The target is a YhcH/YjgK/YiaL family protein from Oscillospiraceae.

Target sequence: MEGVWLCVIFDSVKNACLYLGLNPRLDTALRFLADGKFAEQAAGRYVLQENDITCSRFTAETHPWEEGFFESHRKFFDIHVPLSSKELLLTAPIERLVPDGDFDEAADCQKFHAQPATVLALTPGMFAVCFPGDGHMPLVCEEGRGHVEKWIFKVRI

Starting minibinder: GDFDILLEADEGKSEEATLQREYDASVDPEYIVKIYVEGIYAPVDGELVLRYLVLAVQRFKDDIFLNLLGAFDELDDAVDQAEYQLRLFRKYQ

Predicted complex (target, then binder):
């Protein structure tokens, strides 16, 4: 018997409010993205809503997909929002991936070995929501290593 | 909410959706990937407005995995997104 699973949602932040109704805390984060005020906050780590939503703005290097790993989370949604340049986000249902070690309860993280997968081109002004079934590898470069300034939101399920 | 309308259109339970484009990105008989552009009506300030949704439908074993890849005001923009995603899917498979 087949199941149907909602996986990564990927759109412009201007359209974030089209995706309301899944989870109240996710709705709060999506409204914050649509407002646009997140772009005015300095780099750093923030508690947007105590116990429910944290977010970080930082700069990271990109890497070829072969050097990365997929991860998934069980307790929080990820939202990835690049601000300065394009990053590739590789995704696959975790059922297709090979676990690398055990689930890390403290980090809320299961890692998986790198492999070819579907690719989303995440450019400034866009966001991606990763659900628990979404194995995801962000910060992948297309044509050589670079840097991306980005937000990551962690949203309690 | 707006998400519920999009899910219903994708599932074919609402007559609000019309198929515009279909692309086959599959490279493995055990992992079917198709990309669609569908015309849907979504509420904007209480009024239903035609939008174009790009989505990927993935099948692996007995499960279907749905990715929502953006909503666009213009069909040409949705088609551009769908074709770009098709090229990326093929490049990294």
């Amino acid at each position: 018997m087949e199941g149907v699973w909602l996986c990564v949602i990927f759109d412009s932040v201007k359209n974030a409010c089209l995706y309301l109704g899944l989870n109240p805390r996710l709705d709060t984060a999506l409204r914050f993205l649509a407002d646009g005020k997140f772009a005015e906050q300095a780099a750093g780590r923030y508690v947007l809503q105590e116990n429910d939503i944290t977010c970080s703005r930082f700069t990271a290097e990109t890497h070829p997909w072969e050097e990365g790993f997929f991860e998934s989370h069980r307790k929080f949604f990820d939202i990835h929002v690049p601000l300065s340049s394009k990053e590739l986000l590789l995704t696959a249902p975790i059922e297709r991936l090979v676990p690398d070690g055990d689930f890390d309860e403290a980090a809320d993280c299961q890692k998986f070995h790198a492999q070819p997968a579907t690719v989303l081109a995440l450019t400034p002004g866009m966001f991606a929501v990763c659900f628990p079934g979404d194995g995801h590898m962000p910060l992948v470069c297309e044509e050589g290593r670079g840097h991306v300034e980005k937000w990551i939101f962690k949203v309690r399920i | 909410g707006d998400f519920d309308i999009l899910l219903e259109a994708d599932e074919g339970k609402s007559e609000e959706a019309t198929l515009q484009r279909e692309y086959d990105a599959s490279v493995d008989p055990e992992y079917i990937v198709k990309i669609y552009v569908e015309g849907i009506y979504a509420p904007v300030d209480g009024e239903l407005v035609l939008r174009y949704l790009v989505l990927a439908v993935q099948r692996f074993k007995d499960d279907i995995f749905l990715n929502l890849l953006g909503a666009f005001d213009e069909l040409d923009d949705a088609v551009d997104q769908a074709e770009y995603q098709l090229r990326l899917f093929r490049k990294y498979q």

All structures and binding changes here are computational predictions, not experimental observations.

Lys91Met, in the binder's second helix, ranks worse than the starting design, which remains the parent. The lysine forms a salt bridge with target Glu142, whereas methionine finds no steady partner. The two have similar reach, so the missing charge is the likely cause.

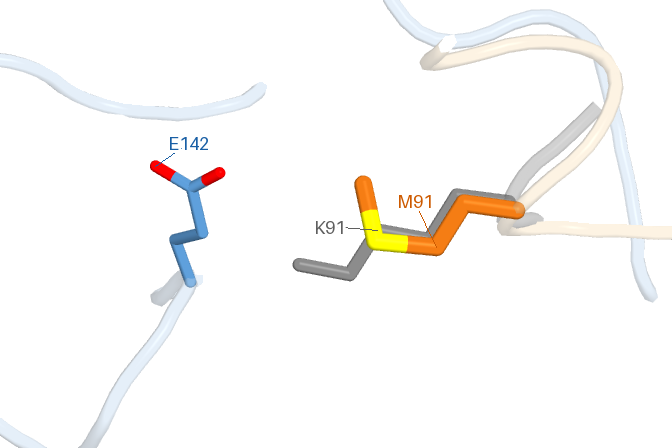
Lys91Met beside target Glu142, with the old side chain gray, the new one orange and the target blue. Only one of the repeated predictions is pictured each time, with dashes for its possible hydrogen bonds; the description keeps to bonds found in a majority of the models.

With Asp63Leu, on the binder's fourth strand, predicted affinity falls sharply. Aspartate hydrogen-bonds to the target's Gly3 backbone and to Trp5, and also rests against that tryptophan. Leucine's side chain can make neither bond, which may explain the drop, though the variant cannot be placed reliably on the target.

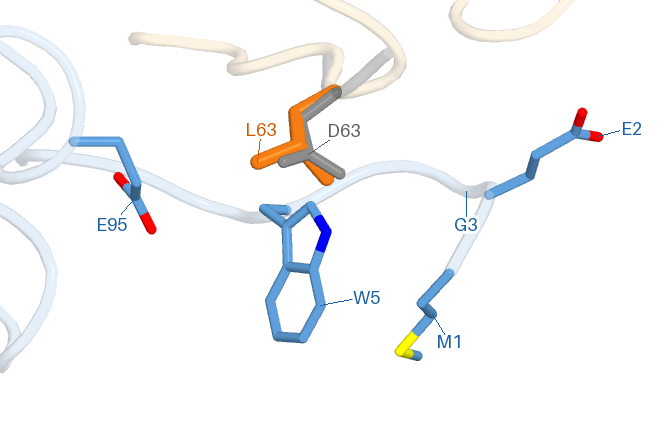
Asp63Leu with target Gly3, Trp5 and Glu95.

Tyr92Ile, in the second helix, ranks worse. Tyrosine lies against target Trp65, Leu88 and Val119; isoleucine trades the Leu88 contact for target Pro116. New contacts form elsewhere, but binder Asp63 loses its hydrogen bonds. A broad ring probably fills this patch better than a short, branched side chain.

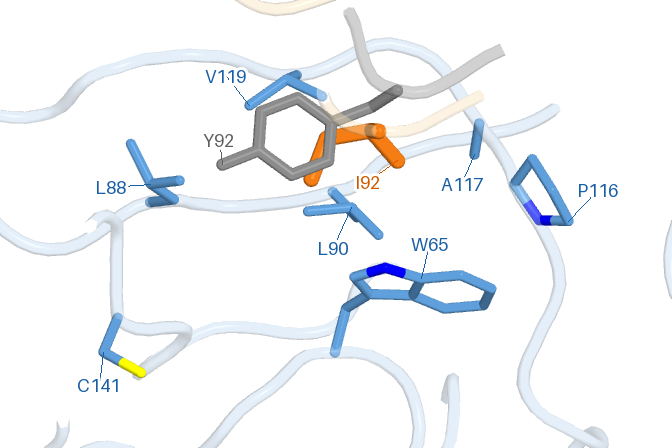
Tyr92Ile among target Trp65, Leu88, Pro116 and Val119.

Predicted affinity falls with Gln93Arg at the binder's C-terminus. Glutamine hydrogen-bonds to the backbone of target Ala117, while the longer arginine only grazes target Pro116, apparently a poor exchange.

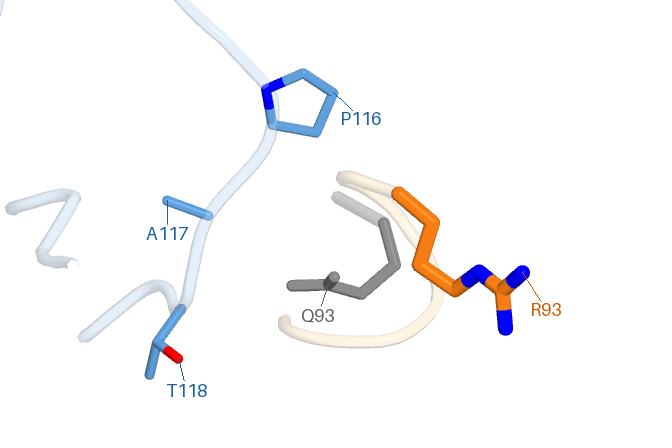
Gln93Arg near target Pro116, Ala117 and Thr118.

Phe60Gln, on the third strand, ranks below the parent. The ring covers target Glu95 and Arg96, but glutamine keeps only Arg96. Even charged residues have hydrocarbon stems, and these seem to suit an aromatic neighbor.

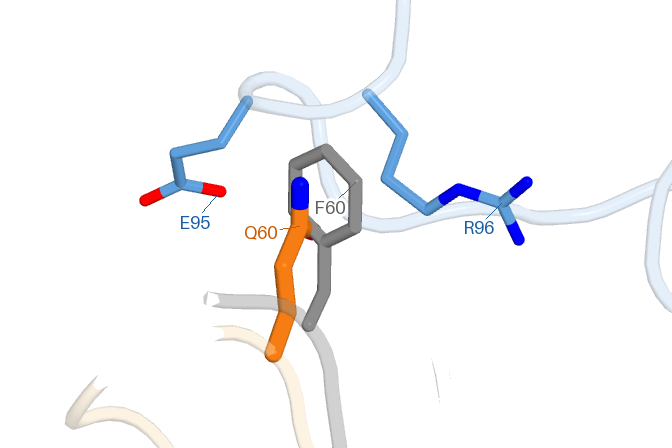
Phe60Gln beside target Glu95 and Arg96.

Asp63Trp ranks far worse. No dependable bound structure emerges, so the new contacts are unknown. Plausibly the bulky indole cannot reproduce aspartate's hydrogen bonds to target Gly3 and Trp5.

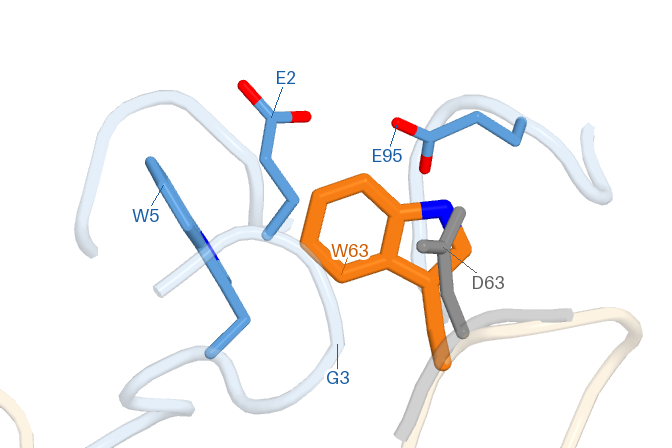
Asp63Trp with target Glu2, Gly3, Trp5 and Glu95.

Leu68Ile, on the fourth strand, ranks better and becomes the parent. Isoleucine retains the backbone hydrogen bonds to target Val8 and Phe10 and the packing against Ile9 and Tyr19, though not Leu6. Binder Gln85 also gains a hydrogen bond to the target's Val119 backbone. Beta-branched residues favor strands, so isoleucine may help hold the shape needed for pairing.

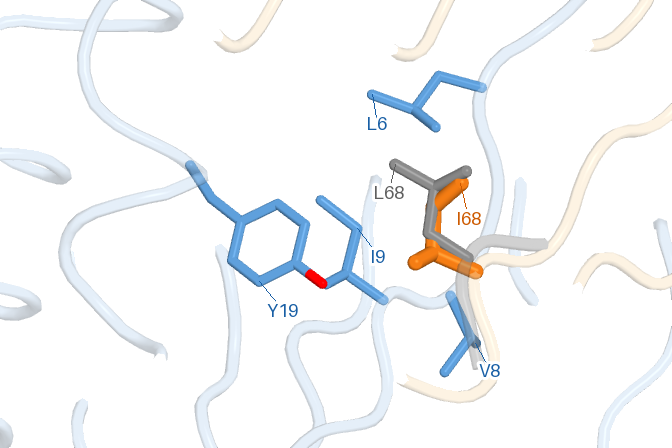
Leu68Ile among target Leu6, Val8, Ile9 and Tyr19.

Asp63Glu leaves predicted affinity about the same and is not kept. Both acids touch and hydrogen-bond to target Trp5, and glutamate also reaches the target's Gly3 backbone, which aspartate misses in this parent. Keeping the carboxylate probably explains why it is tolerated where leucine and tryptophan are not.

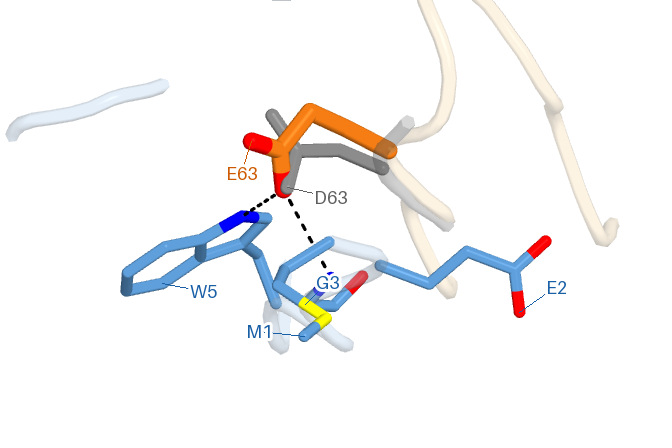
Asp63Glu near target Met1, Glu2, Gly3 and Trp5.

Predicted affinity falls steeply for Phe65Ala+Leu88Lys. In the parent, Phe65 on the fourth strand sits against target Trp5, Cys7, Pro93 and Glu95, and binder Leu88 in the second helix meets target Val119 and Ala121. Removing the ring or putting a charge on that nonpolar patch could each hurt, but the variant has no trustworthy pose and neither substitution is tested alone.

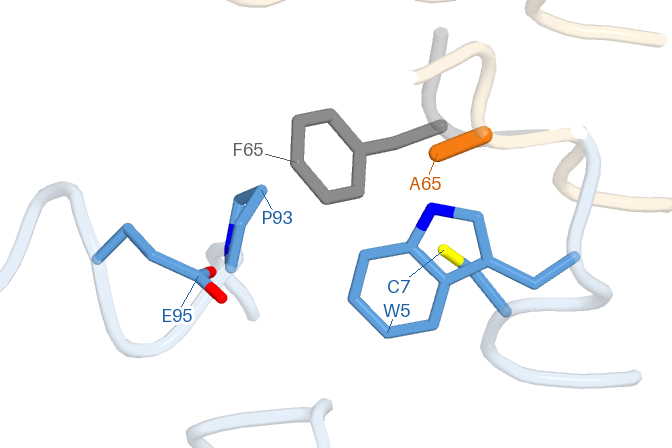
Phe65Ala among target Trp5, Cys7, Pro93 and Glu95.

Phe60Tyr ranks level with the parent, so phenylalanine stays. Either ring spans target Glu95 and Arg96. Given the glutamine result, the ring appears to be what matters, with the hydroxyl adding little.

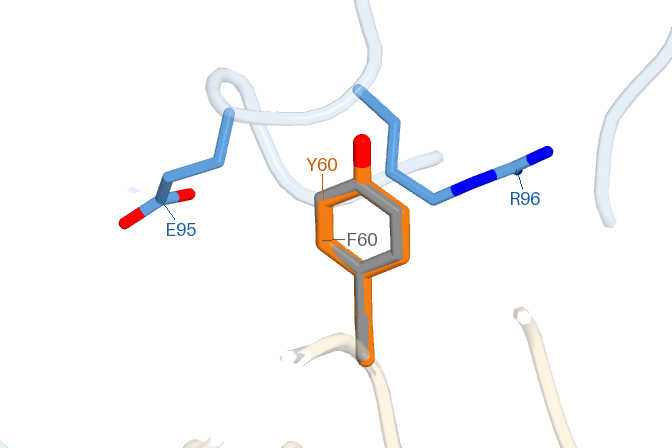
Phe60Tyr beside target Glu95 and Arg96.

Gln81Tyr, in the second helix, ranks much worse. Glutamine only brushes target Phe10, while tyrosine packs against it. Meanwhile binder Phe3 loses target Leu22, and binder Ile68 loses its backbone bond to target Val8 and its contact with Ile9. The larger ring may gain its own contact by disturbing the fit elsewhere.

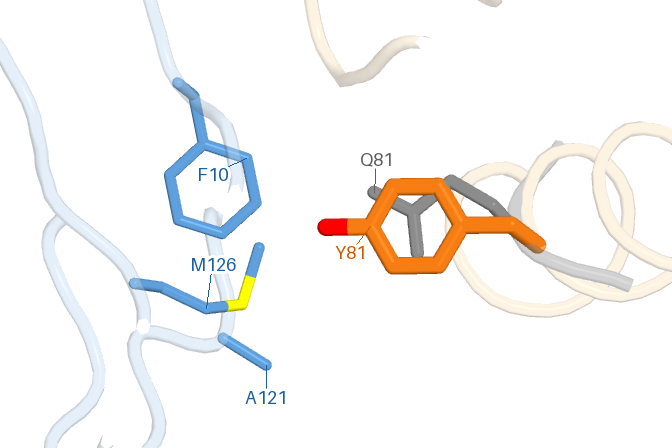
Gln81Tyr with target Phe10, Ala121 and Met126.

Arg59Met, on the third strand, makes little difference to the ranking and is dropped. Arginine forms a salt bridge with target Glu2 in the starting design, but has no lasting contact in the current parent. Methionine has none either.

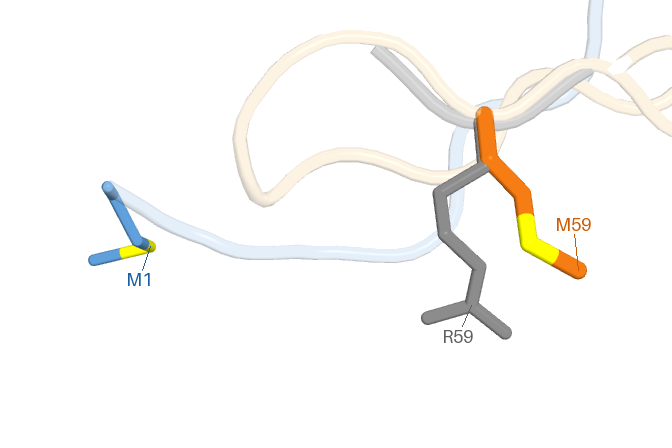
Arg59Met near target Met1.

Predicted affinity rises with Ala56Phe, also on the third strand, and it is carried forward. Alanine has no steady contact, whereas phenylalanine reaches target Thr118, probably covering otherwise unused surface. Binder Asn67 and Leu69 gain packing against target Cys7 and Leu120, respectively. Binder Ile68 loses the same contacts as with Gln81Tyr, so those losses alone are unlikely to explain that earlier drop.

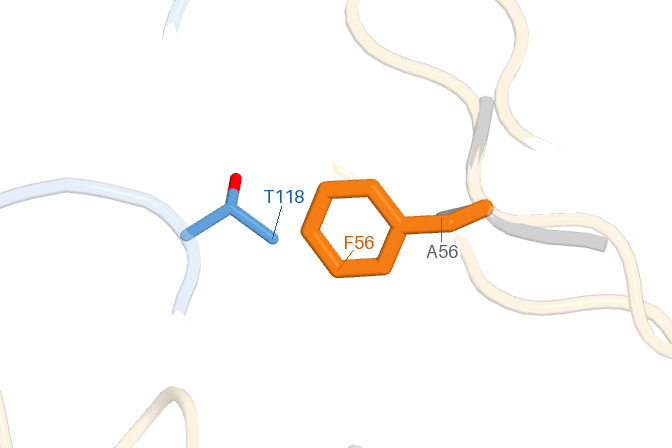
Ala56Phe beside target Thr118.

On this new parent, Asp63Glu again ranks about the same, and aspartate stays. Both residues keep their contacts with target Trp5, but now glutamate is the one missing the bond to target Gly3. That bond seems dispensable on its own.

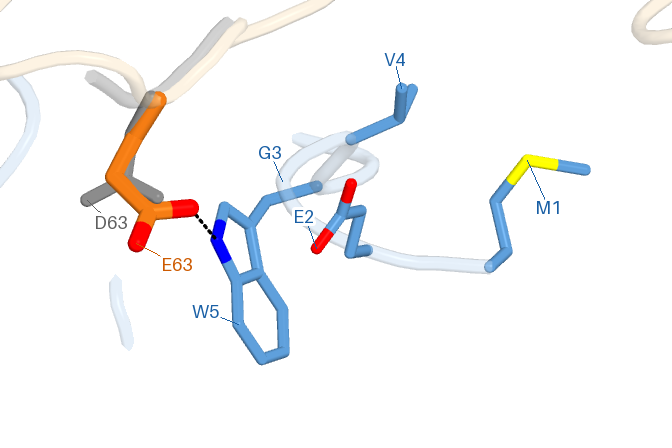
Asp63Glu with target Gly3, Val4 and Trp5.

Gly70Leu, on the fourth strand, leaves the ranking essentially unchanged and is not adopted. The backbone bond to target Phe10 persists, and leucine adds packing against target Phe10, Asp11 and Met126. The contacts do not explain why this brings no gain.

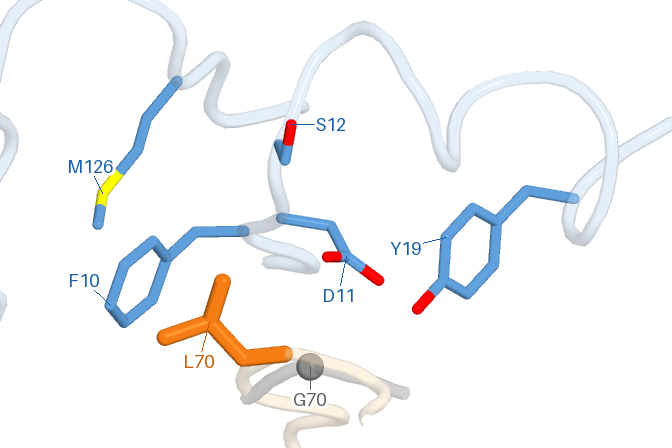
Gly70Leu among target Phe10, Asp11 and Met126.

Ile64Pro, on the same strand, lowers predicted affinity. Isoleucine pairs with the backbones of target Gly3 and Trp5 and leans on Val4. Proline keeps the Trp5 and Val4 contacts but loses the Gly3 bond, consistent with its lack of a backbone NH. Neighboring binder Asp62 and Asp63 also lose contacts, suggesting that this end of the pairing loosens.

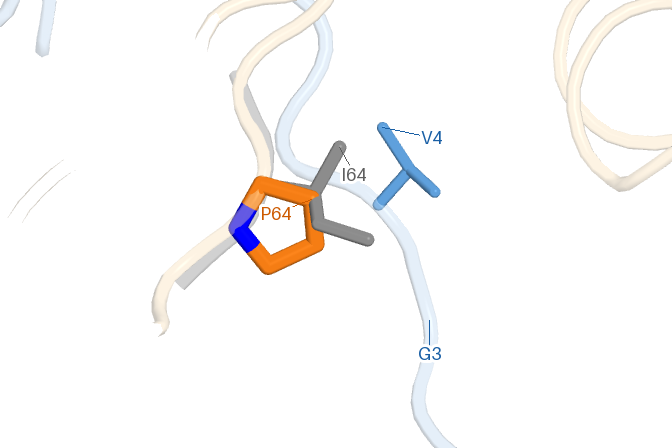
Ile64Pro beside target Gly3 and Val4.

Asp2Leu+Leu53Phe ranks better, and both substitutions join the parent. Neither original residue has a steady target contact. Leu2 in the first helix now skims target Leu18, and Phe53 on the third strand packs against target Tyr19. Binder Phe3 also gains target Ile9 and Tyr19, and binder Ile68 recovers its bond to target Val8. A larger hydrophobic cluster is a reasonable explanation, but the credit cannot be assigned to either substitution.

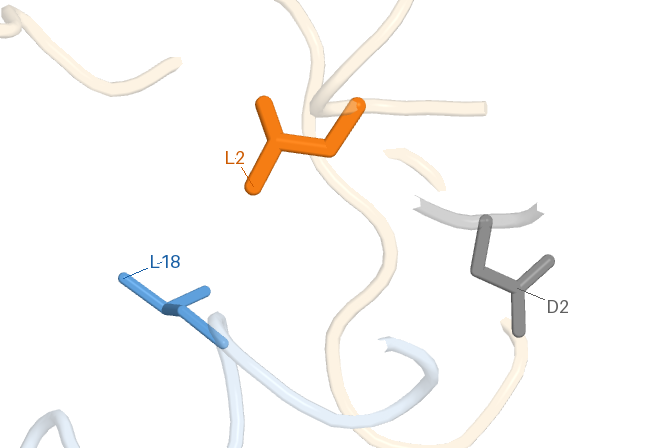
Asp2Leu near target Leu18, with the old binder laid onto the new pose.

With Asp10Ala, in the first helix, predicted affinity rises, and the substitution is kept. Both residues make only glancing contact with target Val4, though binder Leu7 gains packing against target Leu6. The direct contacts explain little; alanine may help by favoring the helix or by removing a charge beside nonpolar surface.

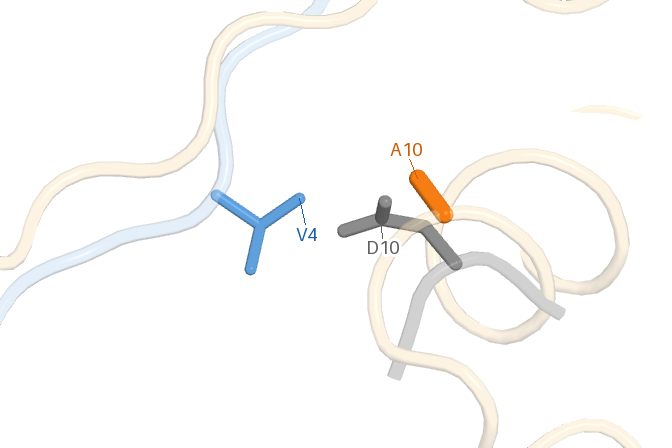
Asp10Ala beside target Val4.

The best design overall carries Asp2Leu+Asp10Ala+Leu53Phe+Ala56Phe+Leu68Ile. It ranks far better than the start, and its interface is modelled with confidence.

Final sequence: GLFDILLEAAEGKSEEATLQREYDASVDPEYIVKIYVEGIYAPVDGELVLRYFVLFVQRFKDDIFLNILGAFDELDDAVDQAEYQLRLFRKYQ

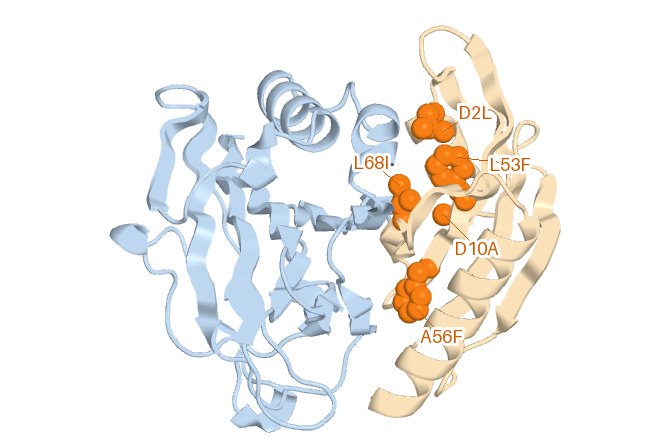
The whole final complex, with the target pale blue, the binder pale orange and side chains that differ from the start as orange spheres.

For this target, the predictions favor a binder strand, here residues 63 to 71, that pairs with the target backbone from Gly3 to Asp11. Along that strand they prefer a carboxylate at 63 to leucine or tryptophan, a backbone NH at 64 to proline, and isoleucine at 68 to leucine. Binder Phe65 and Leu88 look worth preserving, although they are only tested together.

Around the strand, the favored binder has aromatic rings at 56 against target Thr118, at 60 against target Glu95 and Arg96, and at 92 against target Trp65, Leu88 and Val119. It keeps Lys91 for target Glu142 and Gln93 for the target's Ala117 backbone, and adds Ala10 and the Leu2 and Phe53 pair. The predictions argue against trading away those polar contacts, and against assuming that more packing always helps: leucine at binder position 70 gains nothing, and tyrosine at 81 ranks far worse.